Student: The target is superoxide dismutase from Streptomyces, with this sequence: MYVVNLHPDPAHGRWAGDVGAALWGAVRSRHGVEHIYAQPAPSGAAVLFLCQPTLADAERAADDVLARCPARFTRGSVVPLTMLVELLAYESNPW

The starting binder is this nanobody: EVQLLESGGGEVQPGGSLRLSCAASGFTISDALMSWYRQAPGKQREWVSVIMSPSFTRYAESVKGRFTISRDNAKNTLYLQMSSLRAEDTAVYYCAKIDFDGDLATPSYWGQGTLVTVKP

A model of the two together, with the target as the first chain:
């Protein structure tokens, strides 16, 4: 399981519609998208959860979803879900 | 406006059980990554559990097998079922909404907390 942040591309303006609906419309079964967290305006950010066997497969799936989506995004790094859990545990100790 | 309100804390004997609730407003809980944290007196706040999707949950090693995170999307509420409670579980428990911005996942909104006391 991999996860990636999506940020609205400021060069293309903000998507007027439902960001989650636009992303789901771009998804195909080959992408292995298990879940999408989509924030409403003004953020418009999203998180994709990708069930893929390798990092490279997850990166390719994320890029294909973005290319198909009418809402324009840039993405962050695709990371393993286990690394996200470790990061959350680390953040709890920042004192 | 995001608001989180914890409840269900109280005093319990060792080996006892409690269920904590976190009522969410200002967002749909099924559209968010939700977590529980706790802070014992004089200690750093520590991560307890996260729910990332209906089929994916993770736990700190210290609570694995004893605590269960869940949510009720119809009630927009997050839960923590605690069992086999121990003295070291005494803490203020917080729910948190995790936001992604950039390459980081951070707790961006916190509840007020609910106190759990496990009496010796």
């Amino acid at each position: 399981m991999y996860v990636v942040n999506l940020h609205p591309d400021p060069a293309h303006g903000r998507w007027a519609g439902d960001v989650g609906a636009a992303l789901w419309g771009a998804v195909r079964s080959r992408h292995g998208v298990e879940h999408i967290y989509a924030q409403p305006a003004p953020s418009g950010a999203a998180v994709l959860f990708l069930c893929q066997p390798t990092l490279a497969d997850a990166e390719r799936a994320a890029d294909d979803v973005l290319a198909r989506c009418p809402a324009r995004f840039t993405r962050g790094s695709v990371v393993p879900l286990t690394m996200l859990v470790e990061l959350l545990a680390y953040e709890s100790n920042p004192w | 406006e995001v608001q989180l309100l914890e409840s269900g804390g109280g005093e319990v004997q060792p080996g006892g059980s409690l269920r904590l609730s976190c009522a969410a407003s200002g967002f749909t809980i099924s559209d968010a990554l939700m977590s529980w944290y706790r802070q014992a007196p004089g200690k750093q706040r520590e991560w307890v559990s996260v729910i990332m999707s209906p089929s994916f949950t993770r736990y700190a090693e210290s609570v694995k097998g004893r605590f269960t995170i869940s949510r009720d999307n119809a009630k927009n509420t997050l839960y923590l079922q605690m069992s086999s409670l121990r003295a070291e579980d005494t803490a203020v428990y917080y729910c948190a909404k995790i936001d992604f911005d950039g390459d980081l996942a951070t707790p961006s909104y916190w509840g007020q907390g609910t106190l759990v006391t496990v009496k010796p």

How does it sit on the target?

Tutor: All structures and effects here are computed, and none is confirmed by experiment. Numbering runs sequentially along each chain, without an antibody scheme.

The binder covers a hydrophobic target helix. Its framework Trp47 lies against Val85, Leu88 and Ala89, its Val50 and Ile98 meet Leu88, and its Tyr37 hydrogen-bonds to the Leu88 backbone. Binder Met52 in CDR2 and Phe100 in CDR3 bridge that helix and the neighbouring strands, while CDR1 rests on the target's own Tyr37.

Student: What does p.Met52Phe/p.Gly102Arg do, in CDR2 and CDR3?

Tutor: Predicted affinity is about the same, so the start remains the incumbent, the best design so far. Like methionine, Phe52 contacts target Phe49, Leu81 and Leu84 and makes a backbone hydrogen bond to target Tyr37. Arg102 gives up glycine's backbone bond to target Asn5 and leans on His7. The hydrophobic patch seems to accept a ring, although the two mutations could offset each other.

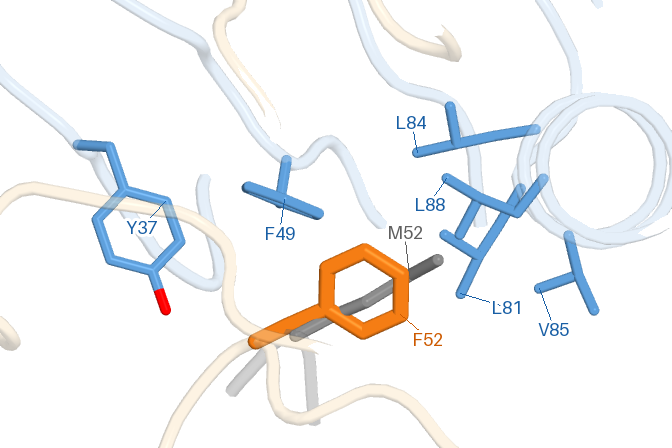
The p.Met52Phe site, with the old side chain gray, the new one orange, and target residues including Phe49, Leu81 and Leu84 blue. In every panel, a dashed line is a polar contact in that particular model; only those that persist from model to model count as bonds in the text.

Student: What about p.Ser30Thr/p.Ala32Asp in CDR1?

Tutor: This pair is expected to reduce affinity. In the incumbent, Ser30 grazes target Tyr37 and the Ala32 backbone hydrogen-bonds to it. The variant cannot be placed reliably, so its contacts are unknown. Burying aspartate's charge beside an aromatic ring may be costly, but the trial does not separate the mutations.

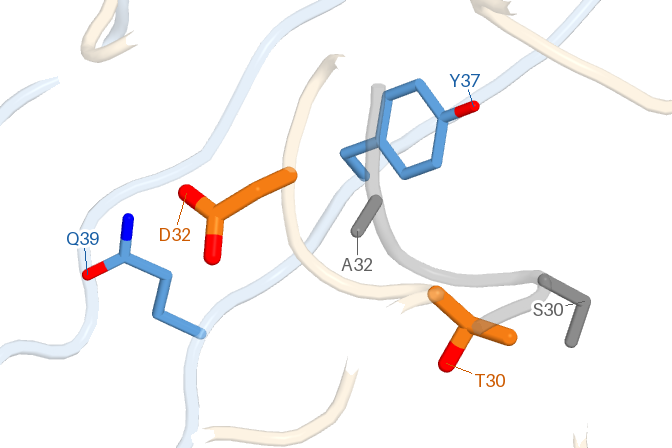
The p.Ser30Thr/p.Ala32Asp sites with target Tyr37 and Gln39.

Student: And p.Leu104Tyr in CDR3?

Tutor: Predicted affinity hardly moves. Leucine only brushes target Asn5 and Leu87, and tyrosine brushes just Asn5. The larger ring apparently finds no useful surface, and leucine stays.

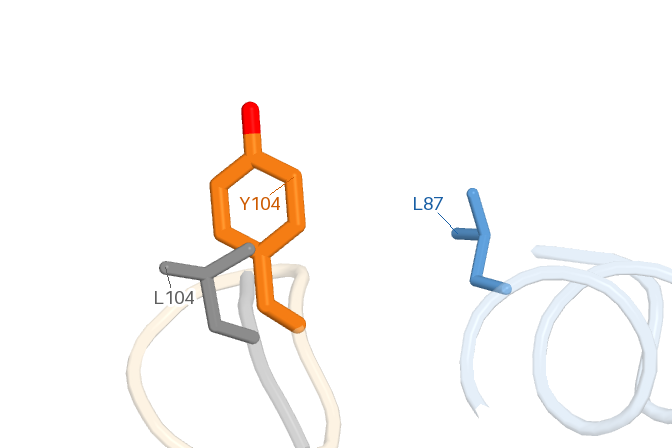
The p.Leu104Tyr site with target Leu87.

Student: How does p.Asp101Tyr/p.Ala105Ser fare in the same loop?

Tutor: Predicted affinity decreases. Beforehand, Asp101 lightly contacts target Asn5 and His7, and Ala105 just reaches target Leu84 and Leu88. No dependable pose emerges afterwards. Serine's hydroxyl may suit those leucines poorly, or tyrosine may be too bulky, but such faint contacts do not settle the cause.

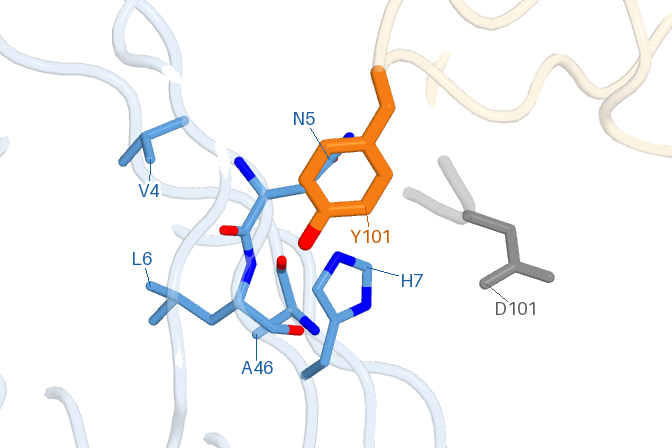
The p.Asp101Tyr variant laid onto the earlier design's pose, near target Asn5 and His7.

Student: What happens with p.Arg58Ile in CDR2?

Tutor: Expected affinity stays level, and arginine is retained. Both side chains rest on target Val85, and isoleucine also reaches Leu81. An added hydrophobic contact does not necessarily improve a design.

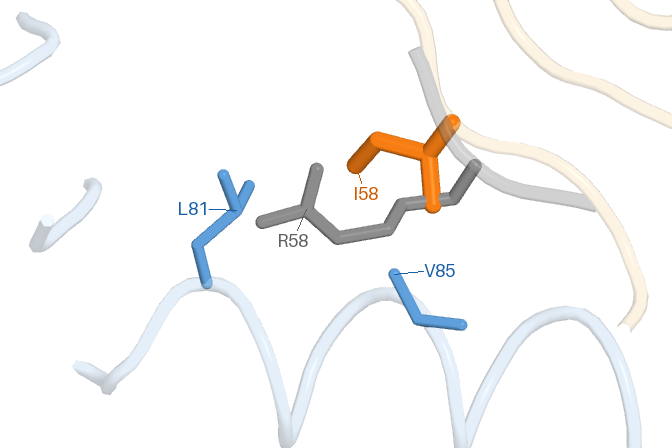
The p.Arg58Ile site with target Leu81 and Val85.

Student: What of p.Asp103Asn/p.Ala105Lys in CDR3?

Tutor: It is expected to reduce affinity. The incumbent's Asp103 lies against target Gly76 and hydrogen-bonds to the Ser77 backbone, while Ala105 sits at the edge of the target's leucines. The variant's placement is uncertain. Neutral asparagine might weaken that bond, and lysine would bring a long, charged chain to a hydrophobic surface. Either could be responsible.

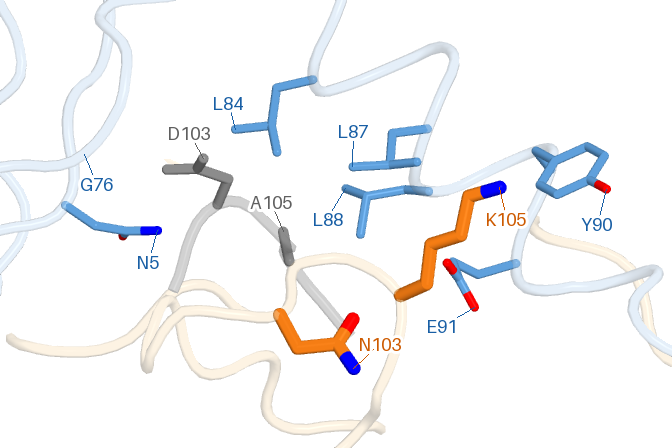
The p.Asp103Asn/p.Ala105Lys variant laid onto the earlier design's pose, near target Gly76, Leu84, Leu87 and Leu88.

Student: And p.Ser55Tyr/p.Phe100Gln, across CDR2 and CDR3?

Tutor: Predicted affinity decreases, so the start is still the incumbent. Ser55 only skims target Glu34, whereas Phe100 sits against target Asn5, Val47 and Leu84. Replacing that ring with a polar amide plausibly costs hydrophobic packing, but the variant has no trustworthy pose, and Tyr55 may contribute.

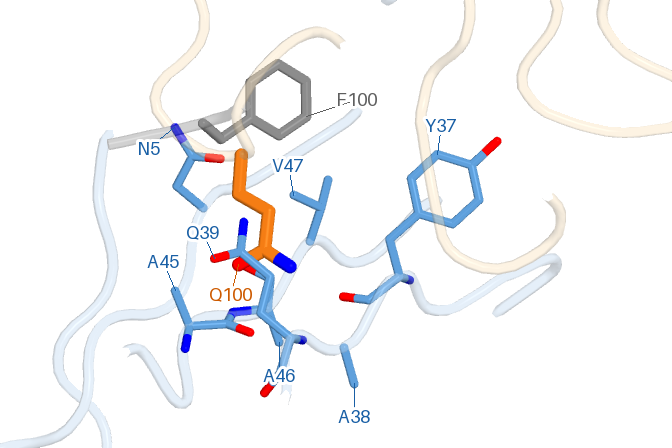
The p.Phe100Gln variant laid onto the earlier design's pose, near target Asn5, Tyr37 and Val47.

Student: What does p.Met52Ile/p.Phe56Ile do in CDR2?

Tutor: Predicted affinity increases, and this variant becomes the incumbent. Ile52 keeps the backbone bond to target Tyr37 and the contacts with Phe49 and Leu81, but leaves Leu84. Ile56 stays on target Met1 and exchanges Leu81 for Glu34. Elsewhere, binder Arg45 gains a backbone hydrogen bond to target Ser92, and binder Asp103 loses its bond to the target's Ser77 backbone. Compact, branched side chains may let the loop settle better, though neither mutation can be credited alone.

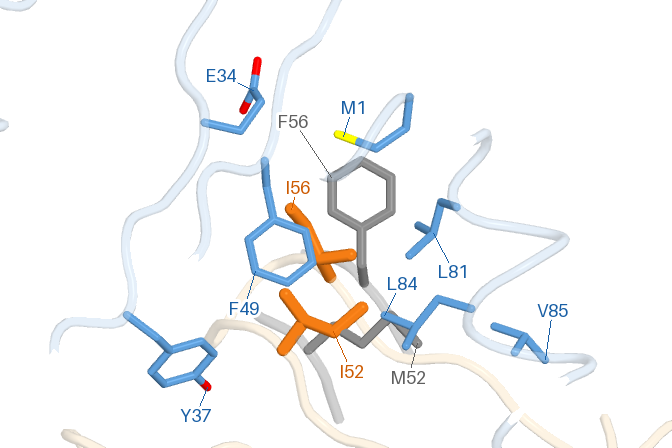
The p.Met52Ile/p.Phe56Ile sites with target Met1, Glu34, Tyr37, Phe49 and Leu81.

Student: With both isoleucines carried forward, what about p.Gly102Asn in CDR3?

Tutor: Predicted affinity is essentially unchanged. Glycine now has only a glancing contact with target His7, and asparagine does no more. Its amide seems to find no partner, and glycine stays.

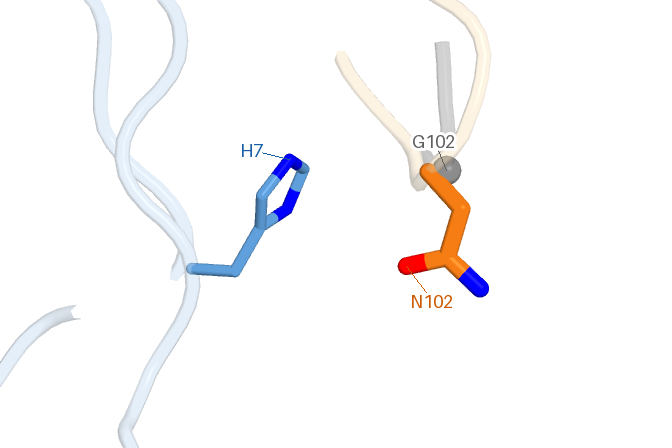
The p.Gly102Asn site with target His7.

Student: How does p.Arg58Thr in CDR2 compare?

Tutor: It roughly matches the incumbent in predicted affinity and is not adopted. Threonine keeps the contact with target Val85, although binder Ala32 loses its backbone bond to target Tyr37. Arginine, isoleucine and threonine all reach Val85, which suggests that the charge matters little.

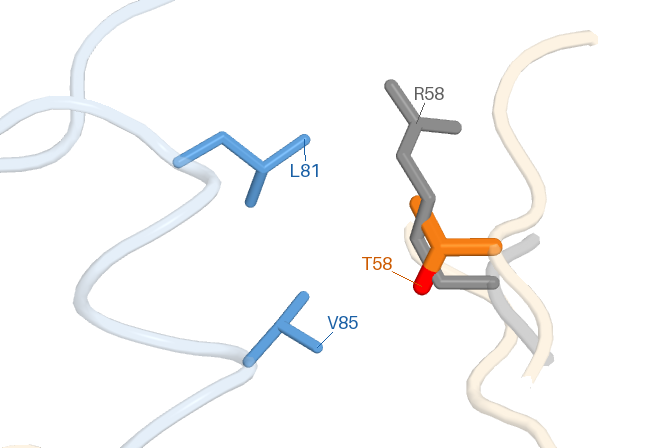
The p.Arg58Thr site with target Leu81 and Val85.

Student: And p.Asp31Ser in CDR1?

Tutor: No real change in affinity is expected, so aspartate remains. Either residue only grazes target Tyr37, probably too lightly for removing the charge to matter.

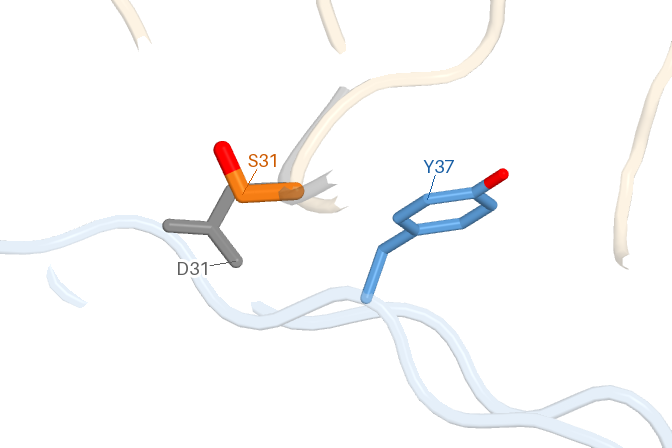
The p.Asp31Ser site with target Tyr37.

Student: What comes of p.Ile98Leu in CDR3?

Tutor: Predicted affinity holds steady, and isoleucine stays. Both isomers press against target Leu88. Binder Leu33 gains contact with target Phe49, and the binder's Phe100 backbone bonds to target Asn5 and His7, while binder Ala32 loses its bond to target Tyr37. These shifts bring no evident net benefit.

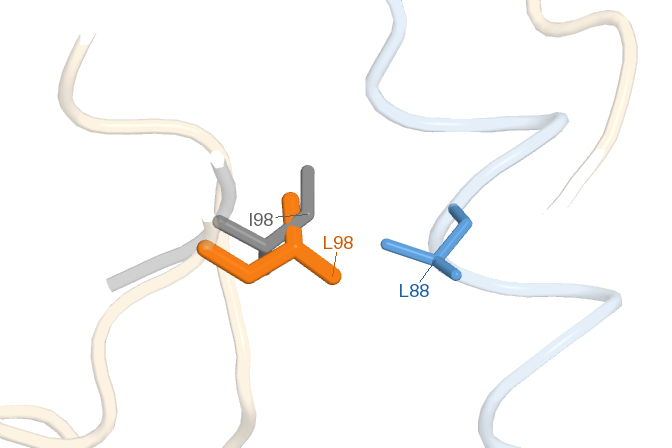
The p.Ile98Leu site with target Leu88.

Student: What about p.Ser53Tyr/p.Phe100Leu, in CDR2 and CDR3?

Tutor: The pair is expected to reduce affinity and is set aside. Tyr53 meets target His35 more fully than serine does. Phe100 lies on target Tyr37 and Val47 in this incumbent, and leucine keeps Val47, trades Tyr37 for Leu84 and adds a backbone bond to Asn5. Binder Ala105 gains contact with target Leu88. However, the backbone bonds from binder Arg45 to target Ser92 and from binder Ile52 to target Tyr37 disappear, as does binder Pro107's contact with target Glu91. Both trials that replace Phe100 fare worse, suggesting that its ring matters, but each includes another mutation.

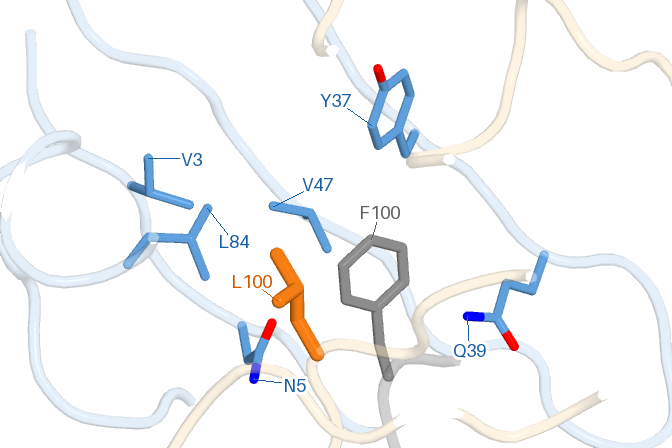
The p.Phe100Leu site with target Asn5, Tyr37, Val47 and Leu84.

Student: How does p.Ile52Val in CDR2 fare?

Tutor: Modelled affinity is similar, and Ile52 is kept. The shorter valine retains target Phe49 and the backbone bond to target Tyr37, while exchanging Leu81 for His35. Binder Tyr37, Leu104 and Pro107 lose contact with target Ser92, Leu87 and Glu91, respectively. Every residue tried at position 52 is hydrophobic and reaches Phe49, which may matter more than exact size.

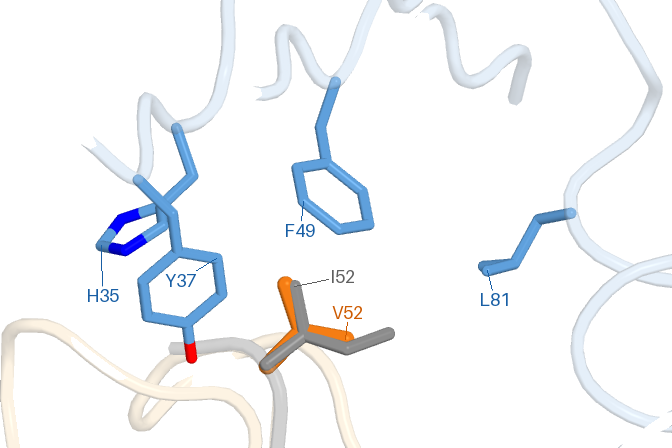
The p.Ile52Val site with target His35, Tyr37, Phe49 and Leu81.

Student: And p.Ala105Pro in CDR3?

Tutor: Predicted affinity increases greatly, making this the incumbent. Where alanine scarcely reaches target Leu84, proline nestles against Leu84, Leu87 and Leu88. Its nonpolar ring probably fills space along the helix, and its restricted backbone may steady the loop. Binder Ile52 also gains packing and a backbone bond with target His35, and binder Asp99 hydrogen-bonds to target Tyr37. The gain comes despite binder Ala32 losing its backbone bond to that tyrosine, and target Ser92 losing both its contact with binder Tyr37 and its bond to the binder's Arg45 backbone. As the only mutation, proline earns the credit.

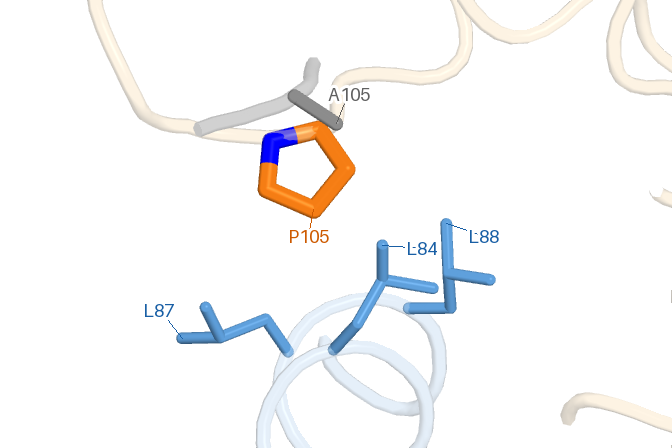
The p.Ala105Pro site with target Leu84, Leu87 and Leu88.

Student: With Pro105 in place, what does the neighbouring p.Leu104Asn do?

Tutor: Predicted affinity is much the same, so leucine stays. Leu104 now rests on target Leu87, which asparagine hardly reaches. Binder Asp103 loses its packing and hydrogen bonds with target Ser77 but gains a backbone bond to Asn5. Together with the tyrosine result, this suggests that position 104 is tolerant.

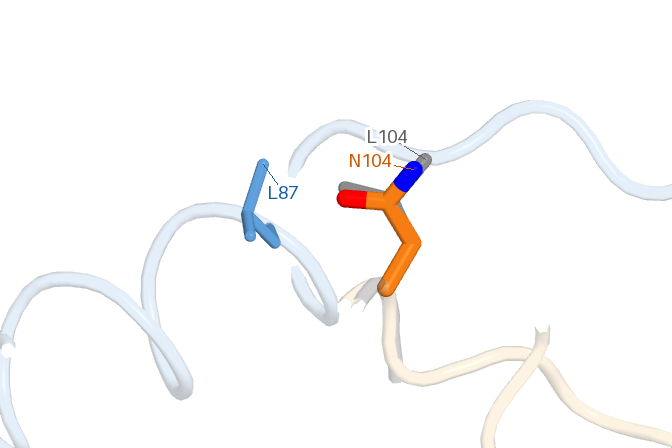
The p.Leu104Asn site with target Leu87.

Student: Which design ranks highest overall?

Tutor: The one carrying p.Met52Ile/p.Phe56Ile/p.Ala105Pro. Together these mutations are expected to enhance affinity greatly over the start, and the interface is predicted with confidence. Its sequence is: EVQLLESGGGEVQPGGSLRLSCAASGFTISDALMSWYRQAPGKQREWVSVIISPSITRYAESVKGRFTISRDNAKNTLYLQMSSLRAEDTAVYYCAKIDFDGDLPTPSYWGQGTLVTVKP

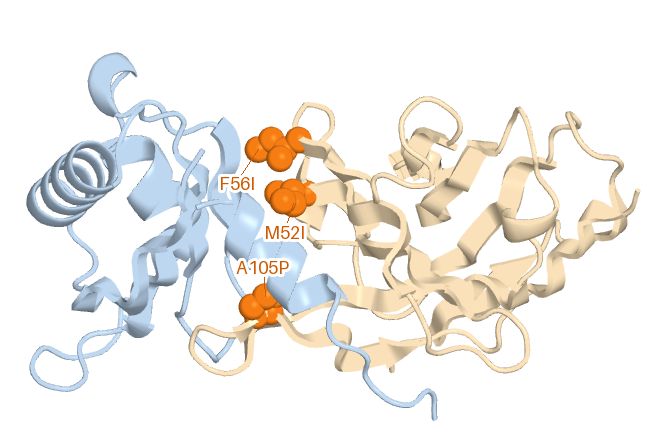
The whole final complex, with the target pale blue, the binder pale orange and the p.Met52Ile/p.Phe56Ile/p.Ala105Pro side chains as orange spheres.

Student: What does this target want from a binder?

Tutor: The predictions favor close hydrophobic cover of the target helix from Leu84 to Ala89. Binder Trp47, Val50 and Ile98 gather around target Leu88, and proline at binder position 105 is the clearest single improvement.

Over the target's strands, they favor a hydrophobic residue at binder position 52 against Phe49, with paired isoleucines at 52 and 56 doing well, and probably an aromatic ring at 100 against target Tyr37 and Val47. Hydrogen bonds complete the best interface: binder Tyr37 and Arg45 reach the backbone of target Leu88 and Ser92, binder Asp99 reaches target Tyr37, and binder Asp103 reaches target His7 and Ser77.

Binder positions 31, 58, 102 and 104 accept the substitutions tried without clear gain. The predictions caution against losing Phe100 or Asp103, placing serine or lysine at 105, or introducing aspartate at 32 or tyrosine at 101, though each of those warnings rests on paired mutations.